The starting design is a 121-residue nanobody that meets its target, a DUF2958 domain-containing protein from Spirochaetota, with all three CDR loops. No binding was measured, and every structure and effect described here is a computational prediction.

Target sequence: MILLPLEIEEQIPLLYSTENYKPENVSVIIKYFYPCGSATWYVTEYSPADKLFFGFAELLRGEGELGYFSLAELSNFKDKYGIGIERDVNFSGCLLQVILNGKRP

Starting nanobody: EVQLVESGGGLVQAGGFLRLSCELRGSSLSGYGMAWFRQAPGKEREFVAGMGLTTEYAEFVKGRFTISRDNAKSTVYLQMSSLKPEDTAIYFCARQRAGSLSTDESGFKYWGRGTQVTVSS

Co-folded model of the target and the binder:
């Protein structure tokens, strides 16, 4: 699947553009997930020049954290069955505060 | 403060066995990818084995080493068998950077001080 369609890419704030906002004022635009586990990535910012996301990531069930991850890392990953990272096409967005409070829409 | 403390290194004969331990202090082990790297004198630090989204092994150690974890003890292990003199190195434990799927050094944020493994011929 296409992880970053152009129309969605154009909607994502540039990297660093929300750093001074409170989480209740920061939108999560994209949810990526690994279909064979609980790993999720919630994207709030993107740099087209660096192909780099900022957002909240939780690779194993437990604790997540805010950090940077590249489009290439997500696009290139395949498990031993050839299953990769997917974009949740049913994700309708949320505020970053929702994620930091422990919800996983 | 997050700390990684490696132990279990030592001197062993070729063909021998060792089990390395890495205790994560100041944070929960749950939810984080963990890996072992090694560095021989004069060489770059290289990936050995990792447990993140998937379990990965470097080609040179596949079949000889096994990585495992015990979240209750906040400890990750490297079981080493069929050791060779070229396995001689300082072995480092590392915790993965948030969101990273990389197995190179840039994918890891916290590092231990290392434990020496010496394999004699």
């Amino acid at each position: 699947m296409i992880l970053l369609p152009l129309e969605i890419e154009e909607q994502i704030p540039l990297l660093y553009s929300t750093e001074n906002y409170k989480p209740e004022n920061v939108s999560v635009i994209i949810k990526y997930f690994y279909p064979c586990g609980s790993a999720t990535w919630y994207v709030t910012e993107y740099s087209p020049a660096d192909k780099l996301f900022f957002g909240f990531a939780e690779l194993l069930r437990g604790e997540g954290e805010l950090g940077y991850f590249s489009l290439a890392e997500l696009s290139n990953f395949k498990d031993k069955y050839g299953i990769g990272i997917e974009r949740d096409v049913n994700f309708s967005g949320c505020l970053l505060q929702v994620i930091l409070n422990g919800k996983r829409p | 403060e997050v700390q990684l403390v490696e132990s279990g290194g030592g001197l062993v004969q070729a063909g021998g066995f060792l089990r390395l331990s890495c205790e994560l202090r100041g944070s929960s082990l749950s939810g984080y990818g963990m890996a072992w790297f090694r560095q021989a004198p004069g060489k770059e630090r290289e990936f050995v084995a990792g447990m993140g989204l998937t379990t990965e092994y470097a080609e040179f150690v596949k079949g000889r080493f096994t990585i495992s974890r015990d979240n209750a003890k906040s400890t990750v292990y490297l079981q080493m068998s069929s050791l060779k003199p070229e396995d001689t190195a300082i072995y480092f434990c590392a915790r993965q950077r948030a969101g990273s799927l990389s197995t190179d050094e840039s994918g890891f944020k916290y590092w231990g001080r290392g434990t020496q493994v010496t394999v004699s011929s």

Numbering runs sequentially along each chain, without an antibody scheme. In CDR1, the binder's Tyr32 lies against target Glu65, while in CDR2, Leu53 meets target Tyr34 and Phe77, and Thr54 shares Phe77. CDR3 supplies the rest: Arg95 forms a salt bridge with target Glu65, Ala98 rests beside that glutamate, the Gly99 backbone hydrogen-bonds to target Trp41, and Ser100 hydrogen-bonds to target Glu73. Its Leu101 sits among the target's Trp41, Leu74, Phe77 and Ile85.

Each step edits the reference, meaning the best design so far. Edited residues always belong to the binder, and the partners they touch belong to the target.

We begin in CDR2 with p.Gly52Phe, p.Leu53Gln and p.Thr54Ile. Gly52 grazes Leu60, while Leu53 and Thr54 lie on the aromatic patch around Phe77. Where these edits are made, predicted affinity slips. No reliable placement emerges, so there are no new contacts to read. Polar glutamine may suit that patch poorly, but three simultaneous edits cannot be separated.

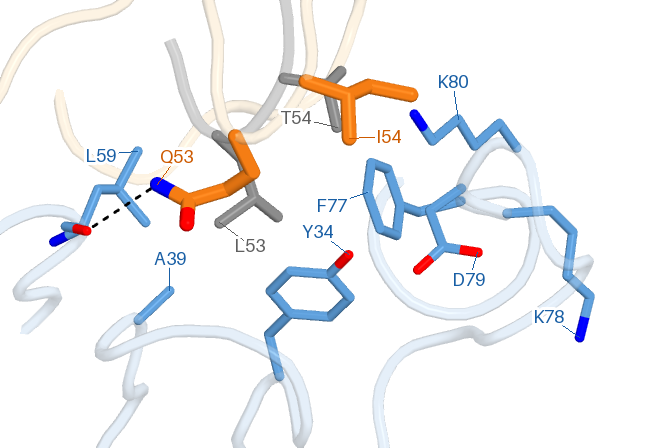
Edits p.Leu53Gln and p.Thr54Ile near target Tyr34 and Phe77, with old side chains gray, new ones orange and target residues blue. Each close-up shows one of several predicted models, with close polar atoms joined by dashes; the text follows the consensus of the predictions, so the two can differ.

Next come p.Tyr32Phe, at the Glu65 contact, and p.Leu101Pro, in the hydrophobic cluster. The predicted verdict is a large gain, and this becomes the reference. Phe32 keeps Glu65, and Pro101 meets Glu73, Phe77 and Ile85. Elsewhere, binder Ser28 reaches target Glu63, binder Gly31 makes a backbone hydrogen bond with target Leu60, and binder Leu53 adds target Ala39, though binder Thr54 leaves Phe77. Proline may stiffen CDR3, and losing the hydroxyl may let CDR1 settle; neither edit earns the credit alone.

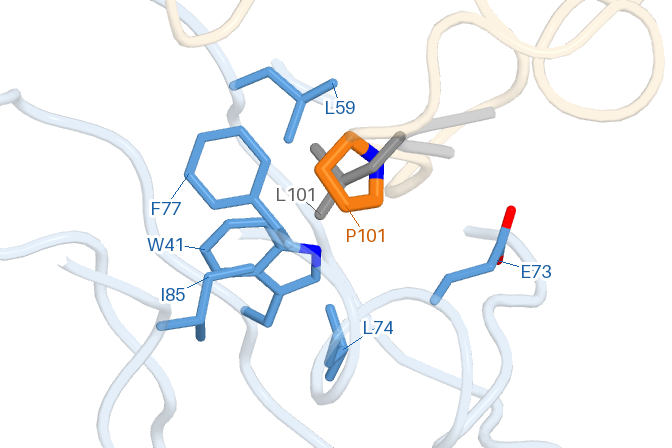
Edit p.Leu101Pro among target Trp41, Glu73, Leu74, Phe77 and Ile85.

The following step pairs p.Thr54Ile with p.Ala98Pro. Thr54 now touches Tyr34, and Ala98 both contacts Glu65 and hydrogen-bonds to it through the backbone. In this variant, predicted recognition is far poorer than in the reference, and the complex is uncertain. Proline lacks an amide hydrogen to donate, though that alone need not explain the result.

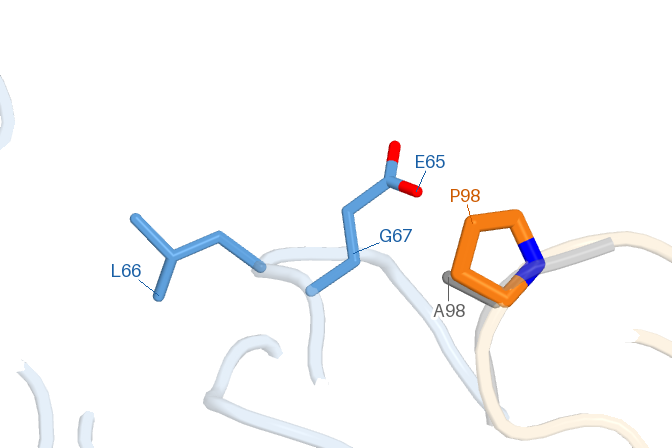
Edit p.Ala98Pro beside target Glu65, Leu66 and Gly67.

In CDR1, p.Ser28Tyr and p.Gly31Asp replace a serine against Glu63 and the glycine bonded to Leu60. The variant is expected to lose much of its affinity, and it cannot be placed with confidence. A side chain at 31 might disturb the close backbone pairing, or tyrosine might crowd Glu63.

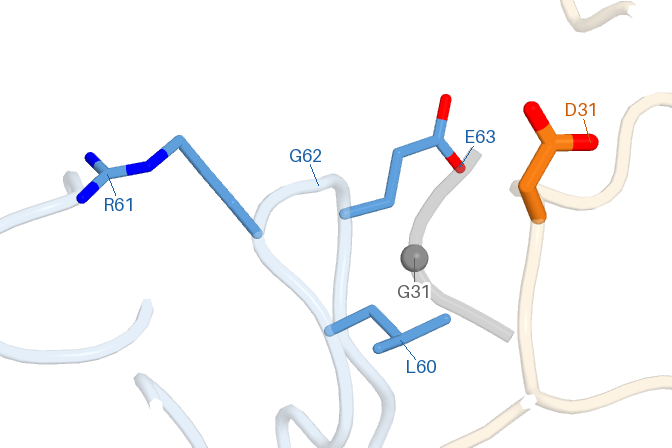
Edit p.Gly31Asp, laid onto the earlier design's pose, near target Leu60 through Glu63.

Now take p.Arg95Leu with p.Ser102Leu. Arg95 holds the salt bridge to Glu65, and Ser102 only brushes Glu73. So edited, the binder is predicted to underperform the reference badly, with no dependable binding geometry. Leucine cannot replace the charge pair, but the edit at 102 could be just as costly.

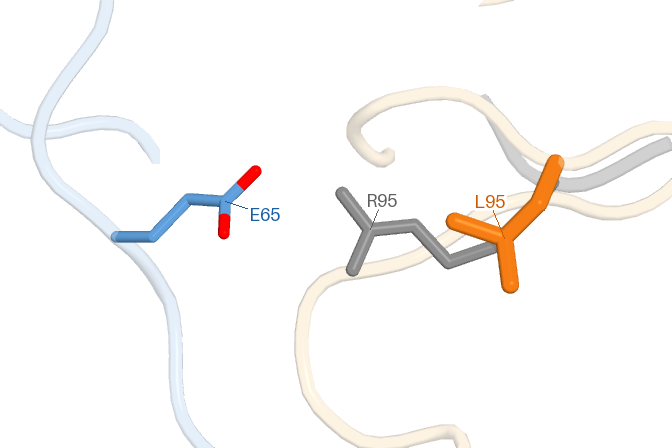
Edit p.Arg95Leu, laid onto the earlier design's pose, with target Glu65.

The next step combines p.Gly52Ile, p.Thr54Ile and p.Ala98Pro, at residues that touch Leu60 (faintly), Tyr34 and Glu65, respectively. Bearing these substitutions, the binder is predicted to bind more strongly, and all three pass into the reference. Ile54 spans Tyr34, Phe77 and Asp79, while Pro98 stays against Glu65 without the hydrogen bond. Those two edits fared badly as a pair, so Ile52 makes the difference in this combination. It only skims Leu59 and Leu60, which suggests an indirect effect, perhaps on loop shape.

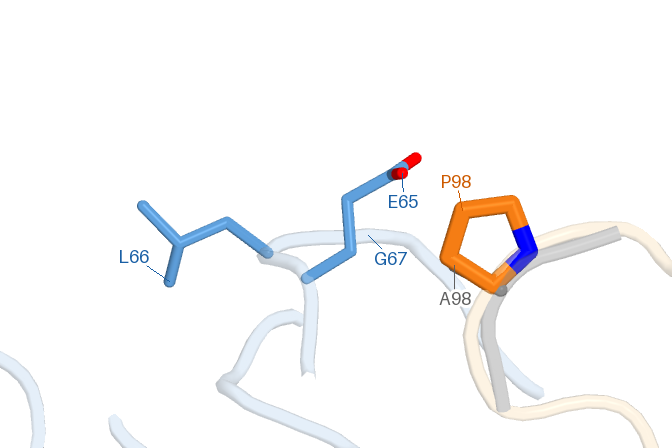
Edit p.Ala98Pro with target Glu65 through Gly67.

Consider p.Phe32Ile, p.Leu53Ile and p.Gly99Arg. Phe32 lies against Glu63 and Glu65; Leu53 touches Tyr34, Ala39, Trp41, Leu59, Phe77 and Ile85; Gly99 bonds to Trp41. Where these edits are made, modelled affinity falls steeply and the placement is unresolved. Arginine may find no room at 99, although reshaping two well-used hydrophobic side chains could also contribute.

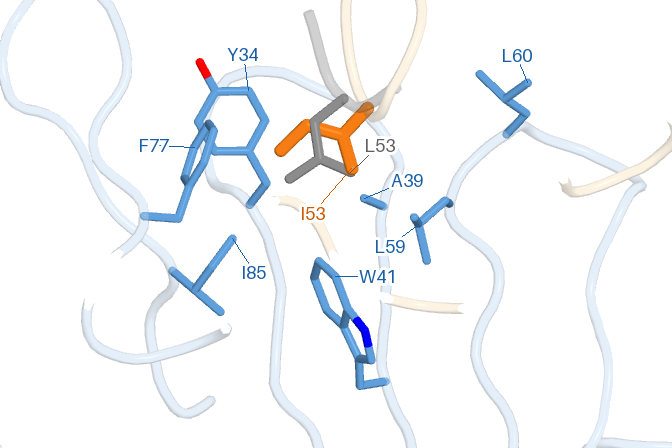
Edit p.Leu53Ile among target Tyr34, Trp41, Leu59 and Phe77.

Edits p.Phe32Tyr and p.Gln96Arg restore the hydroxyl beside Glu63 and Glu65 and put a charge where glutamine grazes Leu59. The computed verdict is a large loss, without a trustworthy complex. Arginine would be an awkward neighbour for leucine, but the hydroxyl is also a suspect.

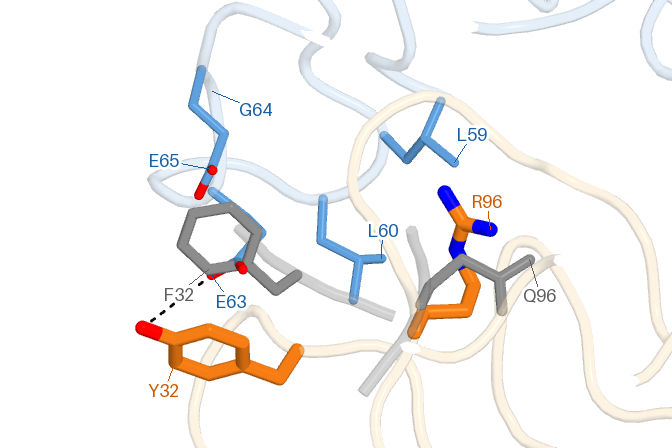
Edits p.Phe32Tyr and p.Gln96Arg near target Leu59, Glu63 and Glu65.

Then come p.Phe32Gln, p.Arg97Lys and p.Pro101Gly. Phe32 contacts the same two glutamates, Arg97 bridges to Glu73 and hydrogen-bonds to the Tyr68 backbone, and Pro101 meets Glu73, Leu74, Phe77 and Ile85. Predicted recognition is much poorer than in the reference, and no clear arrangement appears. Lysine keeps the charge but offers fewer hydrogen-bonding options, while glycine and glutamine give up nonpolar surface; any of these could matter.

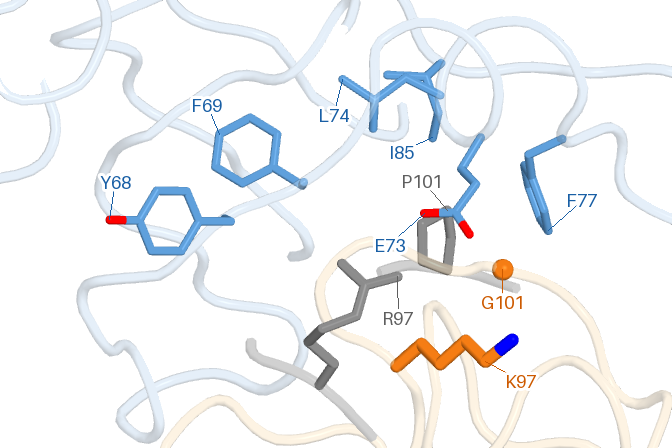
Edits p.Pro101Gly and p.Arg97Lys near target Tyr68, Glu73, Phe77 and Ile85.

A single edit, p.Ser102Val, changes the serine at the fringe of Glu73. The variant is expected to lose affinity sharply, and its position on the target is uncertain. So light a contact does not explain this. Together with the earlier leucine variant, it suggests that the loop needs something small or polar here.

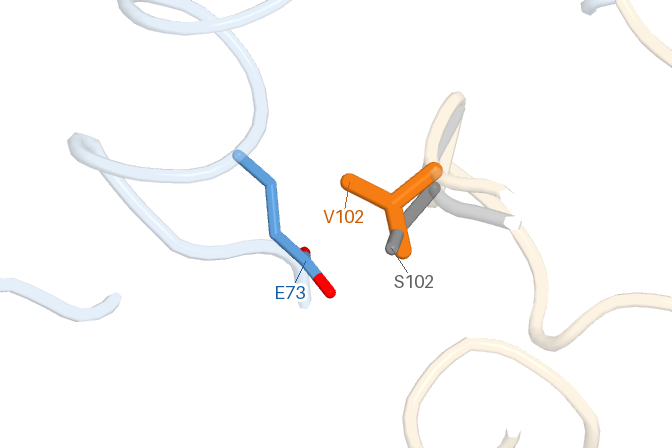
Edit p.Ser102Val beside target Glu73.

The pair p.Ser30Arg and p.Ile52Leu alters a serine whose backbone bonds to that of Glu63 and the isoleucine skimming Leu59 and Leu60. The binder is predicted to fall far short of the reference, with no settled pose. Arginine near a glutamate looks attractive, but the existing bond uses backbone atoms, and either edit might shift its loop.

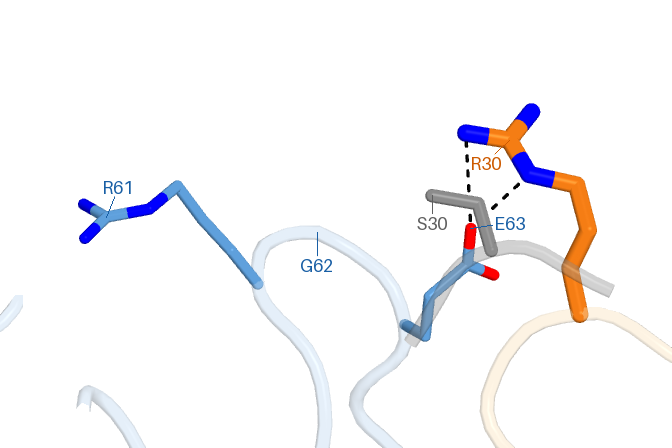
Edit p.Ser30Arg near target Arg61, Gly62 and Glu63.

On its own, p.Gly99Lys adds a side chain where the backbone bonds to Trp41. Bearing it, the binder is predicted to bind far less strongly and cannot be reliably placed. This fits the earlier arginine variant: the site probably needs glycine's small size or backbone freedom, whatever acidic residues lie nearby.

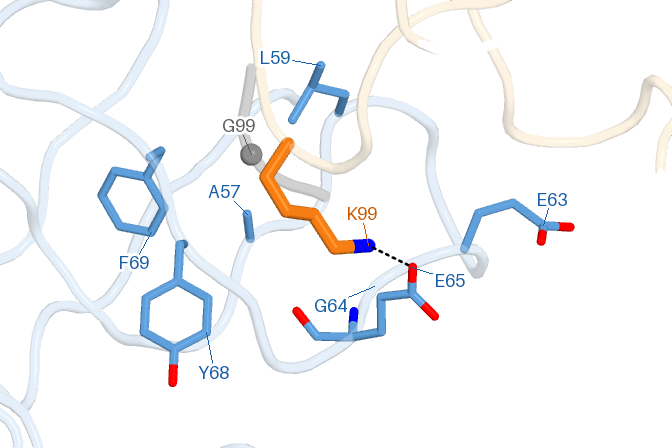
Edit p.Gly99Lys near target Leu59, Glu65, Tyr68 and Phe69.

Back in CDR1, p.Gly31Leu and p.Phe32Tyr change the glycine paired with Leu60 and the ring against Glu63 and Glu65. Where both are made, predicted affinity drops heavily. Tyr32 hydrogen-bonds to Glu65 and touches Leu59, Leu60 and Glu63, but Leu31 merely brushes Glu63. Both CDR1 backbone bonds vanish, although binder Ser30 finds another hydrogen bond to Glu63. The new contacts apparently cannot make up for the lost backbone pairing.

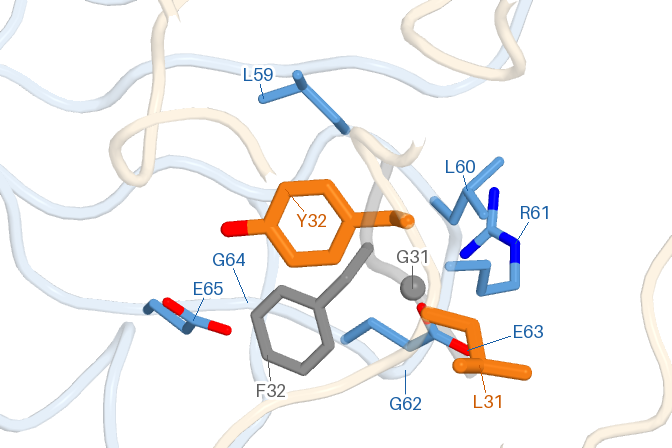
Edits p.Phe32Tyr and p.Gly31Leu along target Leu59 through Glu65.

Another step brings p.Ser28Thr, p.Leu53Ile and p.Pro101Thr. Ser28 touches Glu63, and the other two share the hydrophobic surface around Phe77 and Ile85. The predicted verdict is a loss. Thr28 adds a hydrogen bond to Glu63, and Thr101 bonds to the Glu73 backbone while touching Trp41 and Phe77. However, neither Ile53 nor Thr101 reaches Ile85, and Leu74 is released, so thinner hydrophobic coverage is a plausible cause.

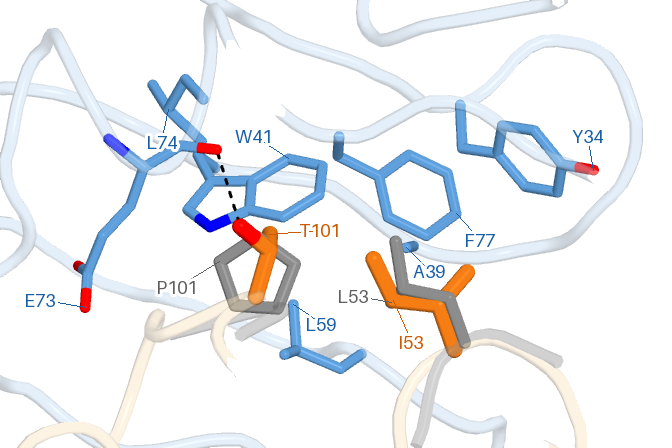
Edits p.Leu53Ile and p.Pro101Thr near target Tyr34, Trp41, Glu73 and Phe77.

Edits p.Phe32Tyr, p.Pro98Ala and p.Pro101Leu return to the starting residues at two Glu65 contacts and in the hydrophobic cluster. Modelled recognition is far poorer than in the reference. Tyr32 hydrogen-bonds to Glu65, Ala98 stays beside it, Leu101 meets Trp41, Phe77 and Ile85, and binder Ser102 leans on Glu73. Yet both CDR1 backbone bonds disappear, and binder Leu53 loses target Trp41. The reference residues seem to support contacts well beyond their own.

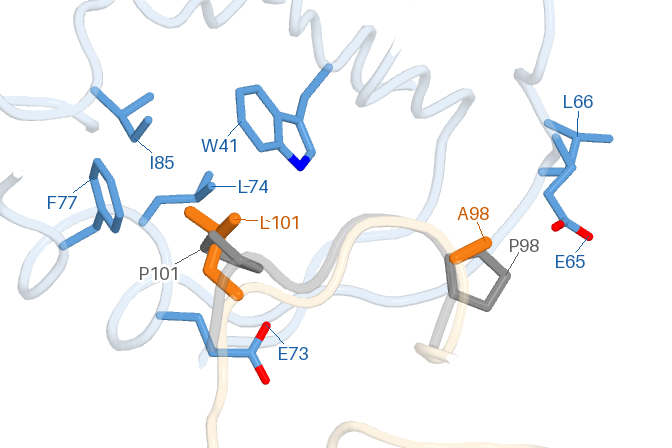
Edits p.Pro101Leu and p.Pro98Ala near target Trp41, Glu65, Phe77 and Ile85.

With p.Ser28Asp, the only change is to the serine against Glu63. The variant is expected to keep about the affinity of the reference, which stays as it is. Asp28 puts like charges close together at little apparent cost, perhaps because water screens them.

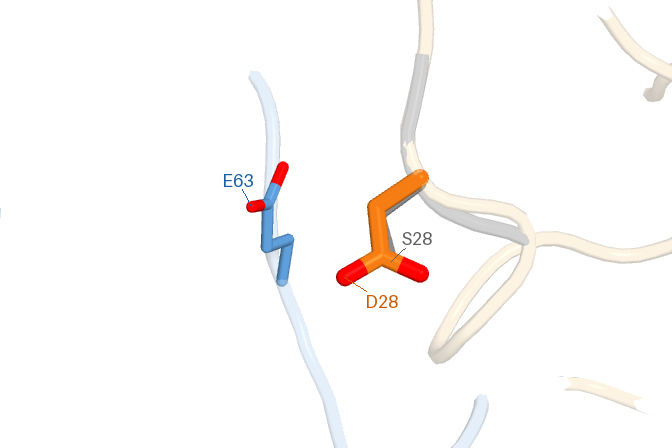
Edit p.Ser28Asp beside target Glu63.

Next, p.Gln96Val replaces the glutamine grazing Leu59. The binder is predicted to outperform the reference and takes its place. Val96 touches Leu59 and Glu65 only lightly, so contacts explain little. A compact nonpolar residue may suit this spot or steady CDR3, which would also fit the poor showing of the arginine variant.

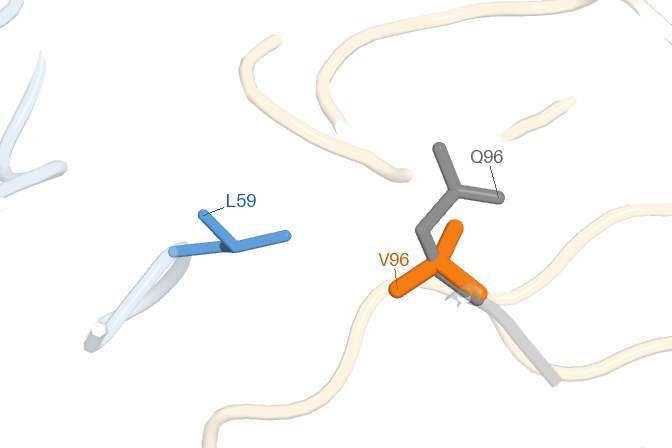
Edit p.Gln96Val beside target Leu59.

Now combine p.Ser30Arg, p.Phe32Trp and p.Leu53Ile. Ser30 pairs with the Glu63 backbone, Phe32 contacts Glu63 and Glu65, and Leu53 meets Tyr34, Trp41, Leu59 and Phe77. Bearing these, the binder is predicted to bind much less strongly, with no credible placement. Two bulkier residues may overfill the CDR1 contact, though Ile53 has also appeared only in losing variants.

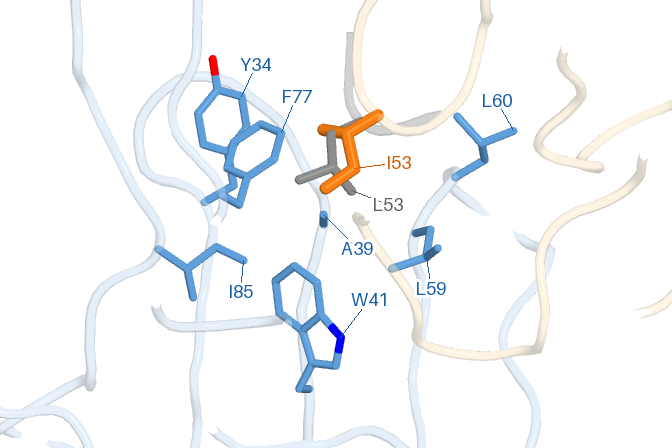
Edit p.Leu53Ile with target Tyr34, Trp41, Leu59 and Phe77.

Edits p.Ser28Arg and p.Arg95Tyr replace a serine now hydrogen-bonded to Glu63 and the arginine bridging to Glu65. Where they are made, predicted affinity plunges and the complex is undefined. Losing the salt bridge is a likely contributor, as with leucine at 95, but neither variant isolates it.

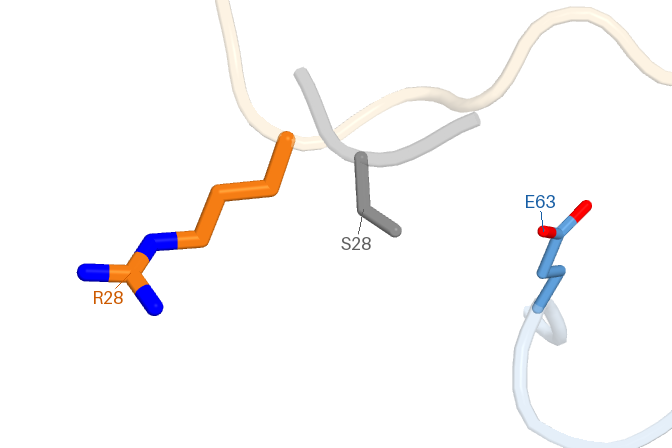
Edit p.Ser28Arg beside target Glu63.

The best design overall therefore carries p.Tyr32Phe, p.Gly52Ile, p.Thr54Ile, p.Gln96Val, p.Ala98Pro and p.Leu101Pro. It is predicted to bind far better than the start, through a confidently modelled interface.

Final nanobody: EVQLVESGGGLVQAGGFLRLSCELRGSSLSGFGMAWFRQAPGKEREFVAGMILITEYAEFVKGRFTISRDNAKSTVYLQMSSLKPEDTAIYFCARVRPGSPSTDESGFKYWGRGTQVTVSS

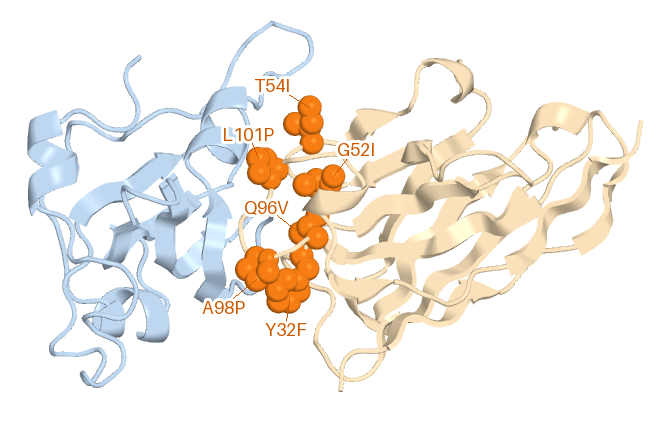
The whole final complex, with the target pale blue, the binder pale orange and side chains that differ from the start as orange spheres.

For this target, the predictions favor nonpolar cover around its Phe77. Binder Leu53 and Ile54 meet that ring and target Tyr34, while binder Pro101 covers Phe77 and Ile85. Along the target's loop from Leu60 to Glu63, they favor small CDR1 residues, with binder Ser30 and Gly31 pairing backbone to backbone and Phe32 alongside. Binder Ser28 hydrogen-bonds to Glu63 but can give way to aspartate.

In CDR3, the favored design sets Arg95 against target Glu65 and Arg97 and Ser100 against target Glu73, with Pro98 over target Glu65 and Gly67, and Gly99 bonded to target Trp41. Binder Ile52 and Val96 help despite making little contact, and the Ile54 and Pro98 pair succeeds only in the company of Ile52.

The clearest things to avoid, each tested alone, are lysine at 99 and valine at 102. Combined edits also warn, less firmly, against enlarging 30 or 31, replacing Phe32 or Leu53, and removing Arg95. Although the target presents several glutamates, no variant with an added positive charge is predicted to help.